The target is a small domain-sized chain from the anaerobic ribonucleoside-triphosphate reductase of Clostridiaceae, an enzyme that makes DNA precursors. The binder is an antibody Fv.

Target sequence: MKIIKRSGNIESFNLEKIRTSLENCANDVNVTLTEGDIKTILSDILSTLEKTRKDASPTSVYEIRGLIYTILINHKFETLCKAYMFEE

Starting Fv: VH: QVQLQQSGPEVVKPGASVKMSCKASGYTFTKHRIHWVRQKPGQGLDWIGYINPYYGRTDYDEKFKGKATLTSDTSTSTAYMELSSLRSEDTAVYYCARMPYDAFDDEYDNYWGQGTLVTVSS VL: DIVMTQSPDSLAVSLGERVTMNCKSSQSFLGSSSSKSNLAWYQQKPGQSPKLLIYWASTRASGVPDRFSGSGSGTDFTLTISSVQAEDVAVYYCQQDRRRLTFGGGTKLEIK

The predicted pose of the binder on its target:
């Protein structure tokens, strides 16, 4: 699967980039994310993309951020969600 | 563009403390962690810890807890590291670095300061 | 804690030779999906700060010559220089950043 970046560039989708950014953000706001939490969040992202993708169409950074927002709220990670979505 | 300018070399006696600086420019200082890395003469790279300038959050490798203290001043875009109770084995070059931050940025670069040499001599 | 072990400690090669150096982690970086390992390679020339060469095990950083390539997954990673140039004299470090950063001990490359 491919991802469209903010610049419009297209690269291979790398789920480990999401893992790293979530772990970094959680550490920055002193929120505990267990391995189970991380795996569930990543699994939910992939399953949602599979359900919405009937072909090889790419995702985008905007779609992924929106999914992460919804998933974090649904799993009651409100502090992490606010920090992860913060942009100046 | 992105620059990390570190303070000059220090020569100190055992038992002293030193505080060094890392001035950032060319980016929004509060959006990125600053990492600190030690390199002893002729040796490899040793991660000390990081500071998040927006939240003030710090994290340290265990062997540097109580030795290093990381702070920052957002009004001057400057990160600081203080090393206490210096001994001869603390003689090293100390780097600050900005590591990749966001999974969604197109840039996956890191940036290093030029290093600050601290010499602890009797 | 994750330990990164590099081998060999040093290499001496002729200009134009192919060079391979290794990095082994004490823990696997493989995820539950087709995700890449978060492993970086740095070049540090004498008297200089480290410079990023490779990230995510195999992606070259901007401005890095095509002769540098990274490969590997799990616990075993390789940096390859297809045709060594004089300016490649440096120490090469691998690094992982899952949770806290850990560097390997380095591999010194010299031209004989």
């Amino acid at each position: 699967m491919k991802i469209i970046k903010r610049s419009g560039n297209i690269e291979s989708f790398n789920l480990e980039k999401i893992r790293t950014s979530l772990e970094n953000c959680a550490n920055d706001v002193n929120v505990t994310l267990t391995e189970g939490d991380i795996k569930t969040i990543l699994s939910d992202i992939l399953s949602t993309l599979e359900k919405t993708r009937k072909d090889a169409s790419p995702t985008s950074v905007y779609e992924i951020r929106g999914l992460i927002y919804t998933i974090l709220i649904n799993h009651k990670f409100e502090t992490l969600c606010k920090a992860y979505m913060f942009e100046e | 563009q992105v620059q990390l300018q570190q303070s000059g070399p220090e020569v100190v006696k055992p038992g002293a403390s030193v505080k060094m600086s890392c001035k950032a420019s060319g980016y929004t200082f509060t959006k990125h962690r600053i990492h600190w890395v030690r390199q002893k003469p002729g040796q490899g790279l040793d991660w000390i810890g990081y500071i998040n300038p927006y939240y003030g959050r710090t994290d340290y490798d265990e062997k540097f807890k109580g030795k290093a203290t990381l702070t920052s001043d957002t009004s001057t875009s400057t990160a600081y590291m203080e090393l206490s109770s210096l001994r001869s084995e603390d003689t090293a070059v100390y780097y600050c670095a900005r590591m990749p931050y966001d999974a969604f940025d197109d840039e996956y670069d890191n940036y290093w300061g030029q290093g600050t040499l601290v010499t602890v001599s009797s | 804690d994750i330990v990164m072990t590099q081998s060999p400690d040093s290499l001496a090669v002729s200009l134009g030779e192919r060079v391979t150096m290794n990095c082994k982690s004490s823990q696997s970086f493989l995820g539950s999906s087709s995700s890449k390992s978060n492993l970086a390679w740095y070049q540090q020339k004498p008297g200089q700060s480290p410079k990023l060469l490779i990230y995510w095990a195999s992606t070259r950083a901007s401005g890095v010559p095509d002769r540098f390539s990274g490969s590997g997954s799990g616990t075993d990673f390789t940096l390859t220089i297809s045709s060594v140039q004089a300016e490649d004299v440096a120490v090469y470090y691998c690094q992982q950043d899952r949770r806290r950063l850990t560097f390997g001990g380095g591999t010194k490359l010299e031209i004989k």

The site is mostly helical. It centres on the target helix running from L15 to V29, flanked by K5, R6 and S7, a largely hydrophobic patch around V61, I64 and Y84, and an acidic tail ending at E88. Numbering is sequential along each chain, and binder residues carry the prefix VH or VL. All structures and binding outcomes here come from computation, and none has been measured.

Each mutant is built on the best design so far, the incumbent, and compared with it. A replacement is carried forward only when its mutant becomes the incumbent.

## Mutant 1: VL N38P

VL N38, in CDR-L1, hydrogen bonds to target T20. Once proline is in the sequence here, affinity is predicted to be about unchanged, and the starting design remains the incumbent.

Proline cannot make that bond and rests against target E16 instead, while the backbone of VH D105 gains a hydrogen bond to target K5. The bond to T20 seems replaceable.

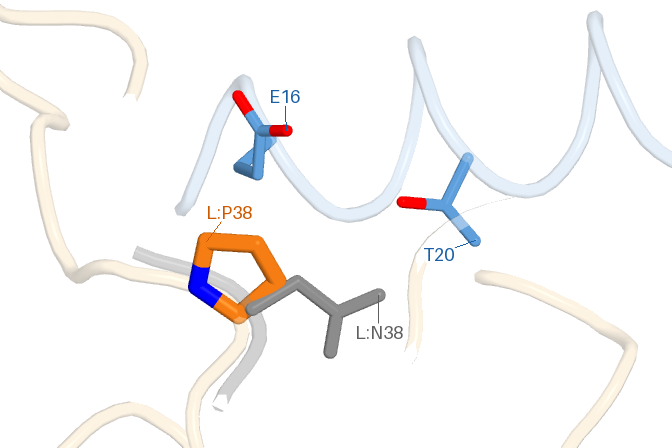
VL N38P near target E16 and T20, with the old side chain gray, the new one orange and target residues blue. Each close-up shows one of several predicted models, with close polar atoms joined by dashes; a bond that most other predictions lack is treated as absent in the text.

## Mutant 2: VH D105F

VH D105, in CDR-H3, only grazes target K5. If the binder takes on D105F, its predicted engagement with the target is preserved, and the incumbent stays.

The new ring lies against target V61, R65 and Y84, but neighbouring VH F104 gives up R65 and Y84 and picks up target I3. The rings appear to compete for one patch, which would leave little net gain.

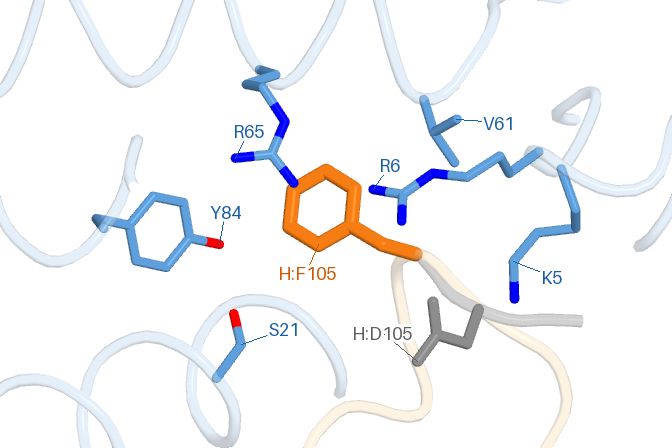
VH D105F with target K5, V61, R65 and Y84.

## Mutant 3: VH Y50H and VL W56K

VH Y50, in CDR-H2, hydrogen bonds to target D28, and VL W56, in CDR-L2, lies against target E16 and K17. In the presence of both replacements, modelled binding appears diminished, so neither is kept.

The complex cannot be placed reliably. Histidine may be too short to reach D28, and lysine trades a broad ring for a positive charge near K17. Either change, or both, could be responsible.

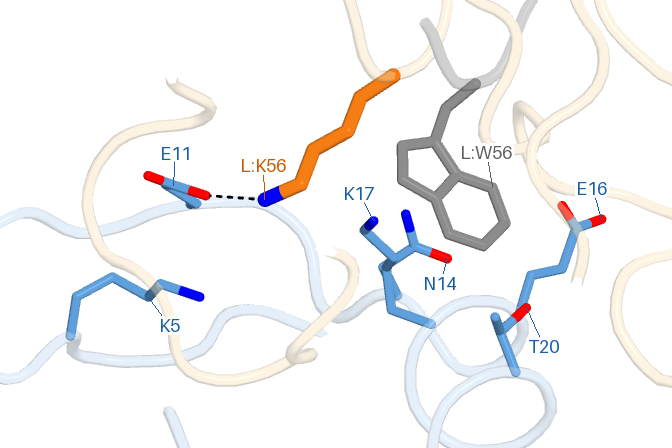
VL W56K with target N14, E16, K17 and T20.

## Mutant 4: VH R33N

VH R33, in CDR-H1, lies along target N24, hydrogen bonds to its side chain and backbone, and forms a salt bridge with target D28. R33N probably impairs binding severely, according to the prediction, and is dropped.

No dependable binding geometry emerges. Asparagine can hydrogen bond, but it is short and neutral, so it presumably cannot span N24 and D28 as arginine does.

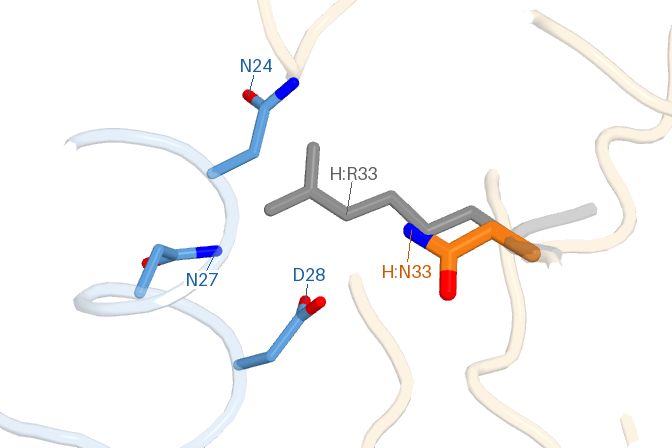
VH R33N with target N24, N27 and D28.

## Mutant 5: VH D106H and VL K36L

VH D106, in CDR-H3, hydrogen bonds to the side chain and backbone of target S7. VL K36, in CDR-L1, brushes target N14 and E16. Once both replacements are in, computed affinity is much the same, and the incumbent stands.

The histidine loses S7 and only skims target K5, while the leucine settles against E16. Elsewhere, VH Y101 gains a hydrogen bond to the target N24 backbone and VH F104 loses part of its patch. Either the S7 bonds matter little or the gains offset them.

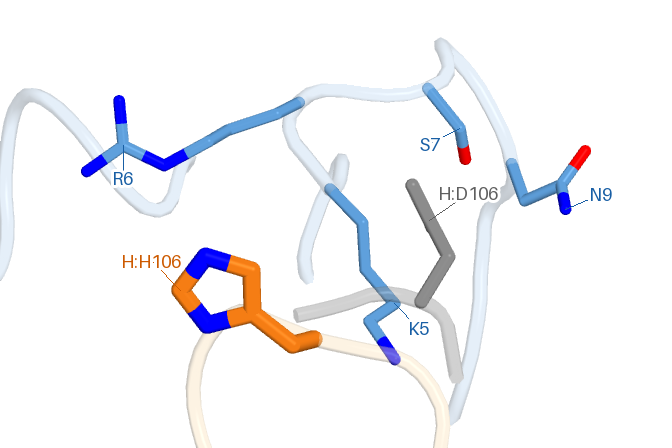
VH D106H with target K5, R6 and S7.

## Mutant 6: VH K31T and VH D106N

VH K31, in CDR-H1, lightly touches target E88, and VH D106 holds target S7. If the binder takes on this pair, its engagement is expected to be greatly impaired, and the pair is discarded.

The modelled placement is uncertain, so contacts offer no explanation. Losing a positive charge near the acidic tail may hurt, especially as a mutant with histidine at VH 106 is tolerated, but neither replacement is tested alone.

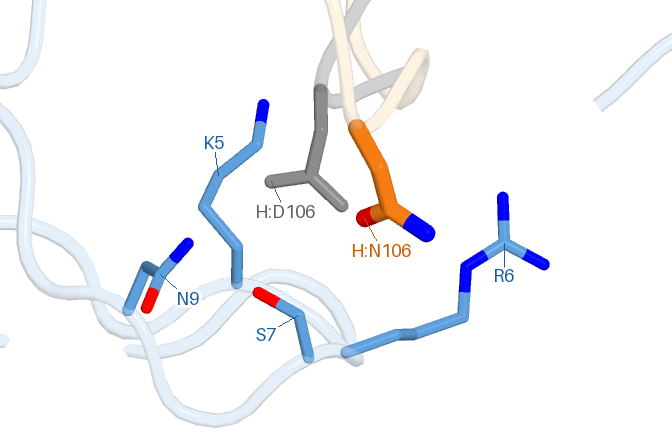
VH D106N with target K5, R6, S7 and N9.

## Mutant 7: VL S35Y

VL S35, in CDR-L1, touches and hydrogen bonds to target E16. In the presence of tyrosine, predicted binding appears unaffected, and serine stays.

The ring leaves E16 and leans on target L15. A polar contact is exchanged for a hydrophobic one, apparently of similar worth.

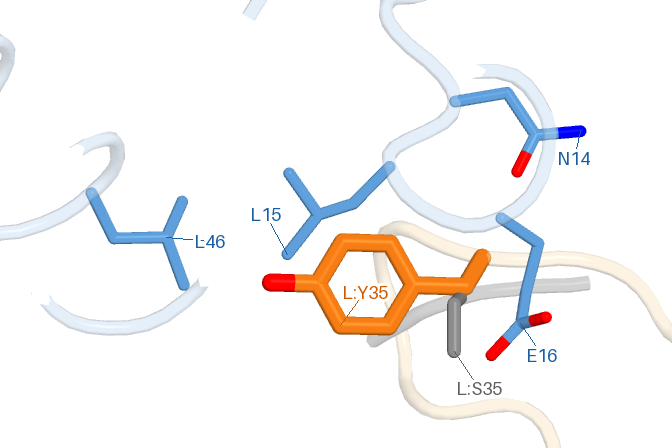
VL S35Y with target N14, L15 and E16.

## Mutant 8: VH R57K

VH R57, in CDR-H2, hydrogen bonds to the backbone of target N27 and lies against target D28. R57K probably improves binding, by the computed comparison, and this mutant becomes the incumbent.

Lysine keeps those contacts and adds a hydrogen bond to target N30. Its smaller tip may fit the end of the helix better, while retaining a positive charge near D28.

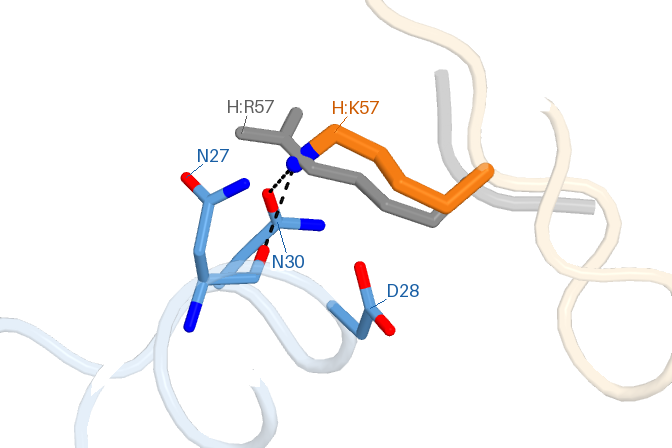
VH R57K with target N27, D28 and N30.

## Mutant 9: VH K31R and VH D102Q

In the new incumbent, VH K31 rests on target E88 and hydrogen bonds to its backbone. VH D102, in CDR-H3, just reaches target R6. Once both are replaced, affinity is predicted to hold level, and neither change is kept.

The arginine only grazes E88, and the glutamine brushes target S21. VH F104 gains target I68, while VH A103 loses target K5 and I18 and VL R98 loses its salt bridge to target E35. Retaining the charge at VH 31 may help explain the tolerance.

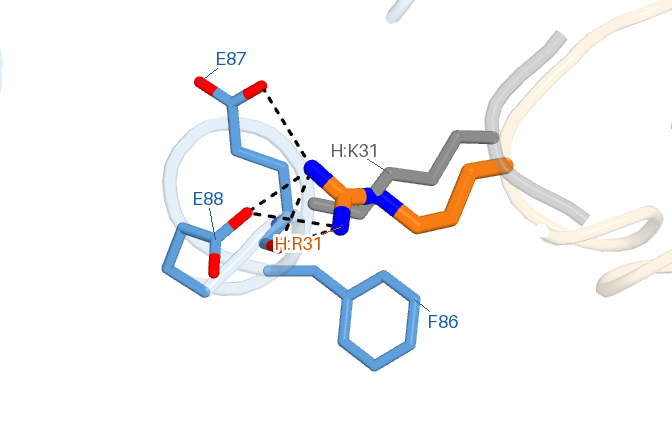
VH K31R with target F86, E87 and E88.

## Mutant 10: VH T28D and VH D106G

VH T28, in CDR-H1, makes glancing contact with target E88, and VH D106 bonds to and rests on target S7. If the binder takes on both replacements, modelled engagement is preserved, leaving the incumbent in place.

The binder shifts on the target. The new aspartate finds no lasting partner, and the glycine only skims target K5. VH F104 and D105 gain contacts as VH Y101 and A103 lose some. Again the S7 bonds look dispensable, at least when the interface can rearrange.

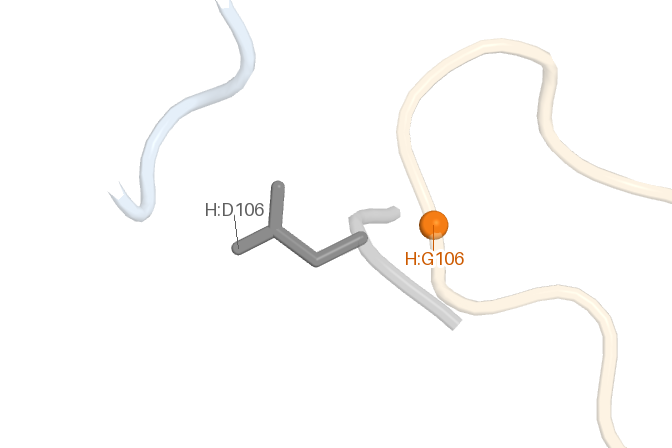
VH D106G, with the old binder overlaid on the new pose and no target residue near enough to draw.

## Mutant 11: VL K36Y

VL K36 now lies against target N14. In the presence of tyrosine, binding appears unaffected in the prediction, so the incumbent is retained.

The ring covers both N14 and target K17, and VH Y101 gains a backbone hydrogen bond to target N24. Extra contact at this edge seems to be worth little.

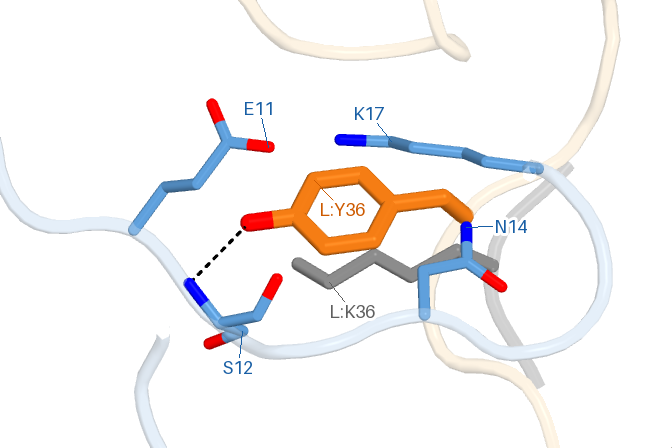
VL K36Y near target N14 and K17, with the old binder overlaid on the new pose.

## Mutant 12: VH Y54R

VH Y54, in CDR-H2, rests against target F86. Y54R is predicted to improve binding, and it joins VH R57K in a new incumbent.

Arginine still lies against F86, and VH K31 gains contact with F86 and a salt bridge to target E87. Arginine's flat guanidinium group can sit against an aromatic ring, and its charge plausibly suits the acidic tail beside it.

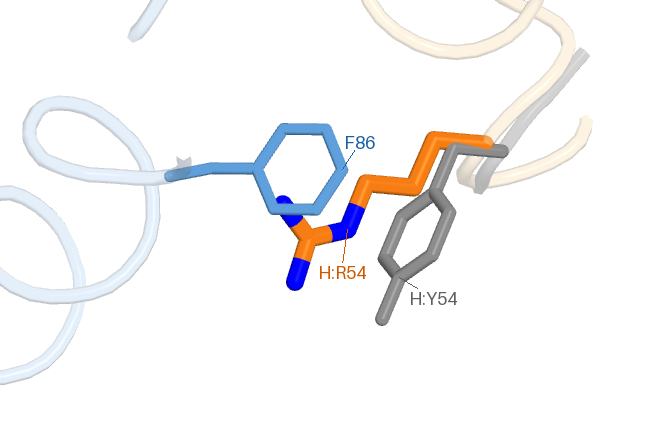
VH Y54R with target F86.

## Mutant 13: VH R33S

VH R33 still makes its hydrogen bonds to target N24 and its salt bridge to target D28. Once serine is in the sequence, computed affinity is far lower, and arginine stays.

Serine makes no persistent contact with the target, and the salt bridge from VH K31 to target E87 also goes. As with asparagine, the likely cause is the loss of reach and positive charge.

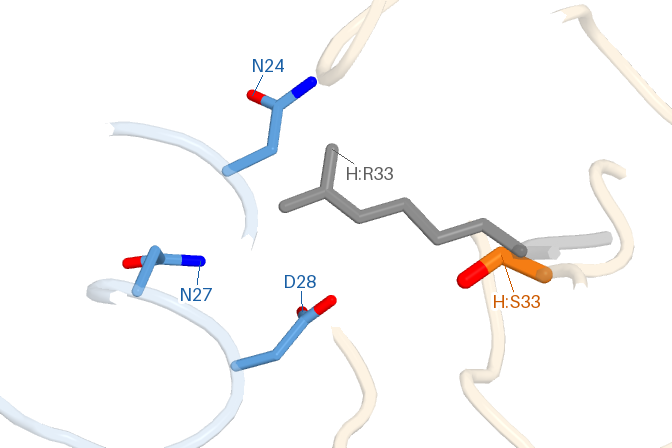
VH R33S with target N24, N27 and D28.

## Mutant 14: VH Y55F

VH Y55, in CDR-H2, lies against target V29. If the binder takes on Y55F, its engagement is expected to be preserved, and the incumbent is unchanged.

Phenylalanine keeps V29 and also touches target D28, while VH R54 gains a hydrogen bond to the target A83 backbone and VH D106 loosens its hold. The ring probably does the work here, with little help from the hydroxyl.

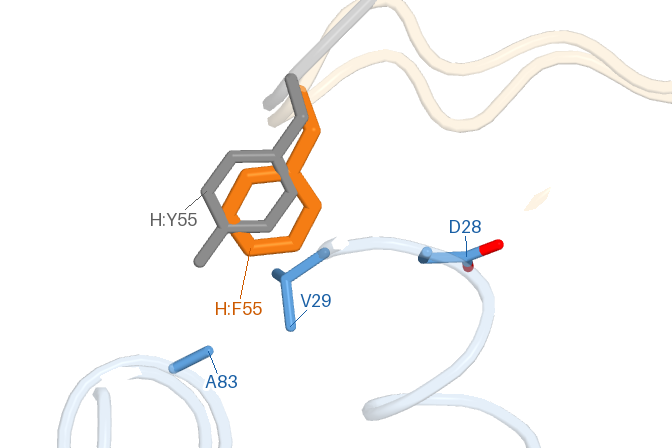
VH Y55F with target D28, V29 and A83.

## Mutant 15: VH M99E and VL K36Q

VH M99, in CDR-H3, has no regular contact with the target, and VL K36 brushes target N14 and E16. In the presence of both replacements, modelled binding appears unaffected, and the pair is set aside.

The glutamate also stays clear of the target, while the glutamine lies against N14 and E16. VH K57 loses its bond to the target N27 backbone, so gains and losses may cancel.

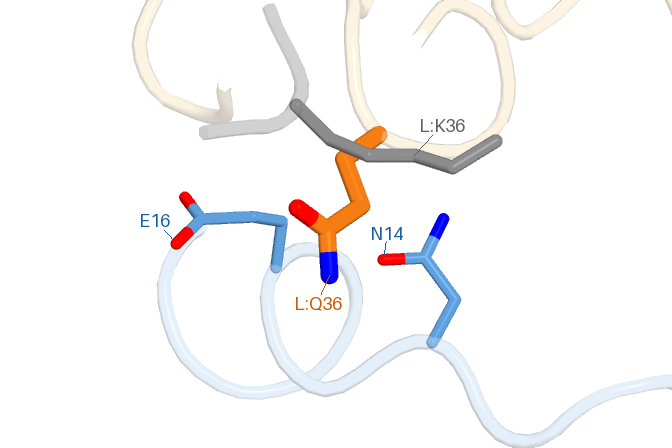
VL K36Q with target N14 and E16.

## Mutant 16: VH H32Y and VL K36Q

VH H32, in CDR-H1, makes no lasting target contact, and VL K36 again only brushes target N14 and E16. The pair probably improves binding, as computed, and this mutant becomes the incumbent.

The glutamine rests on E16, the tyrosine stays off the target, and VH K31 loses its salt bridge to target E87. These contacts do not explain the gain. Tyrosine might steady the loop beside VH R33, but neither replacement is tested alone, so the credit belongs to the pair.

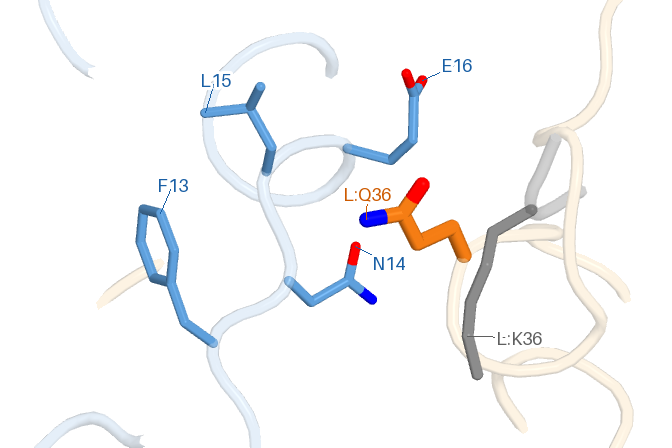
VL K36Q with target F13, N14, L15 and E16.

## What this target wants

The best design overall carries VH H32Y, Y54R and R57K with VL K36Q. It is predicted to bind far better than the start, with a confidently modelled interface.

Final Fv: VH: QVQLQQSGPEVVKPGASVKMSCKASGYTFTKYRIHWVRQKPGQGLDWIGYINPRYGKTDYDEKFKGKATLTSDTSTSTAYMELSSLRSEDTAVYYCARMPYDAFDDEYDNYWGQGTLVTVSS VL: DIVMTQSPDSLAVSLGERVTMNCKSSQSFLGSSSSQSNLAWYQQKPGQSPKLLIYWASTRASGVPDRFSGSGSGTDFTLTISSVQAEDVAVYYCQQDRRRLTFGGGTKLEIK

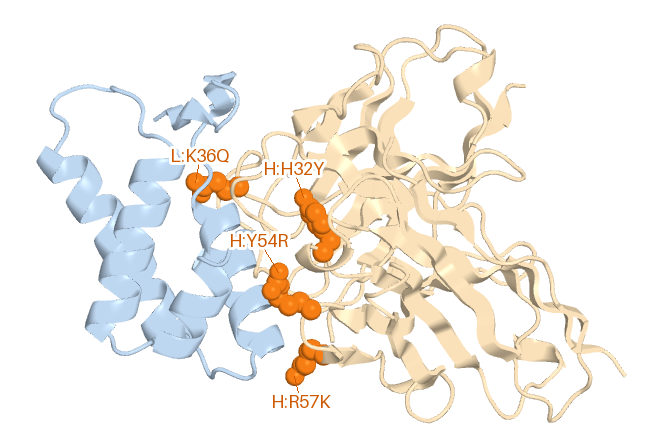
The final complex, with the target pale blue, the binder pale orange and side chains that differ from the start as orange spheres.

The predictions favor a binder anchored on target N24 and D28. VH 33 needs a long, positive hydrogen bond donor, supplied by arginine, while VH Y50, N52 and Y101 surround D28 with further hydrogen bonds. Lysine is preferred to arginine at VH 57, where it reaches target N30, and arginine to tyrosine at VH 54, beside target F86 and the acidic tail.

Aromatic rings supply much of the remaining contact: VH 55 on target V29, VL W56 across target N14, E16 and K17, and VH F104 on target V61, I64, R65 and Y84. Another ring at VH 105 brings no predicted gain. VL 35, 36 and 38 accept varied side chains, although VL Q36 together with VH Y32 is favored.

Above all, the predictions argue against a short, neutral residue at VH 33. They also disfavor VH Y50H combined with VL W56K, and VH K31T combined with VH D106N.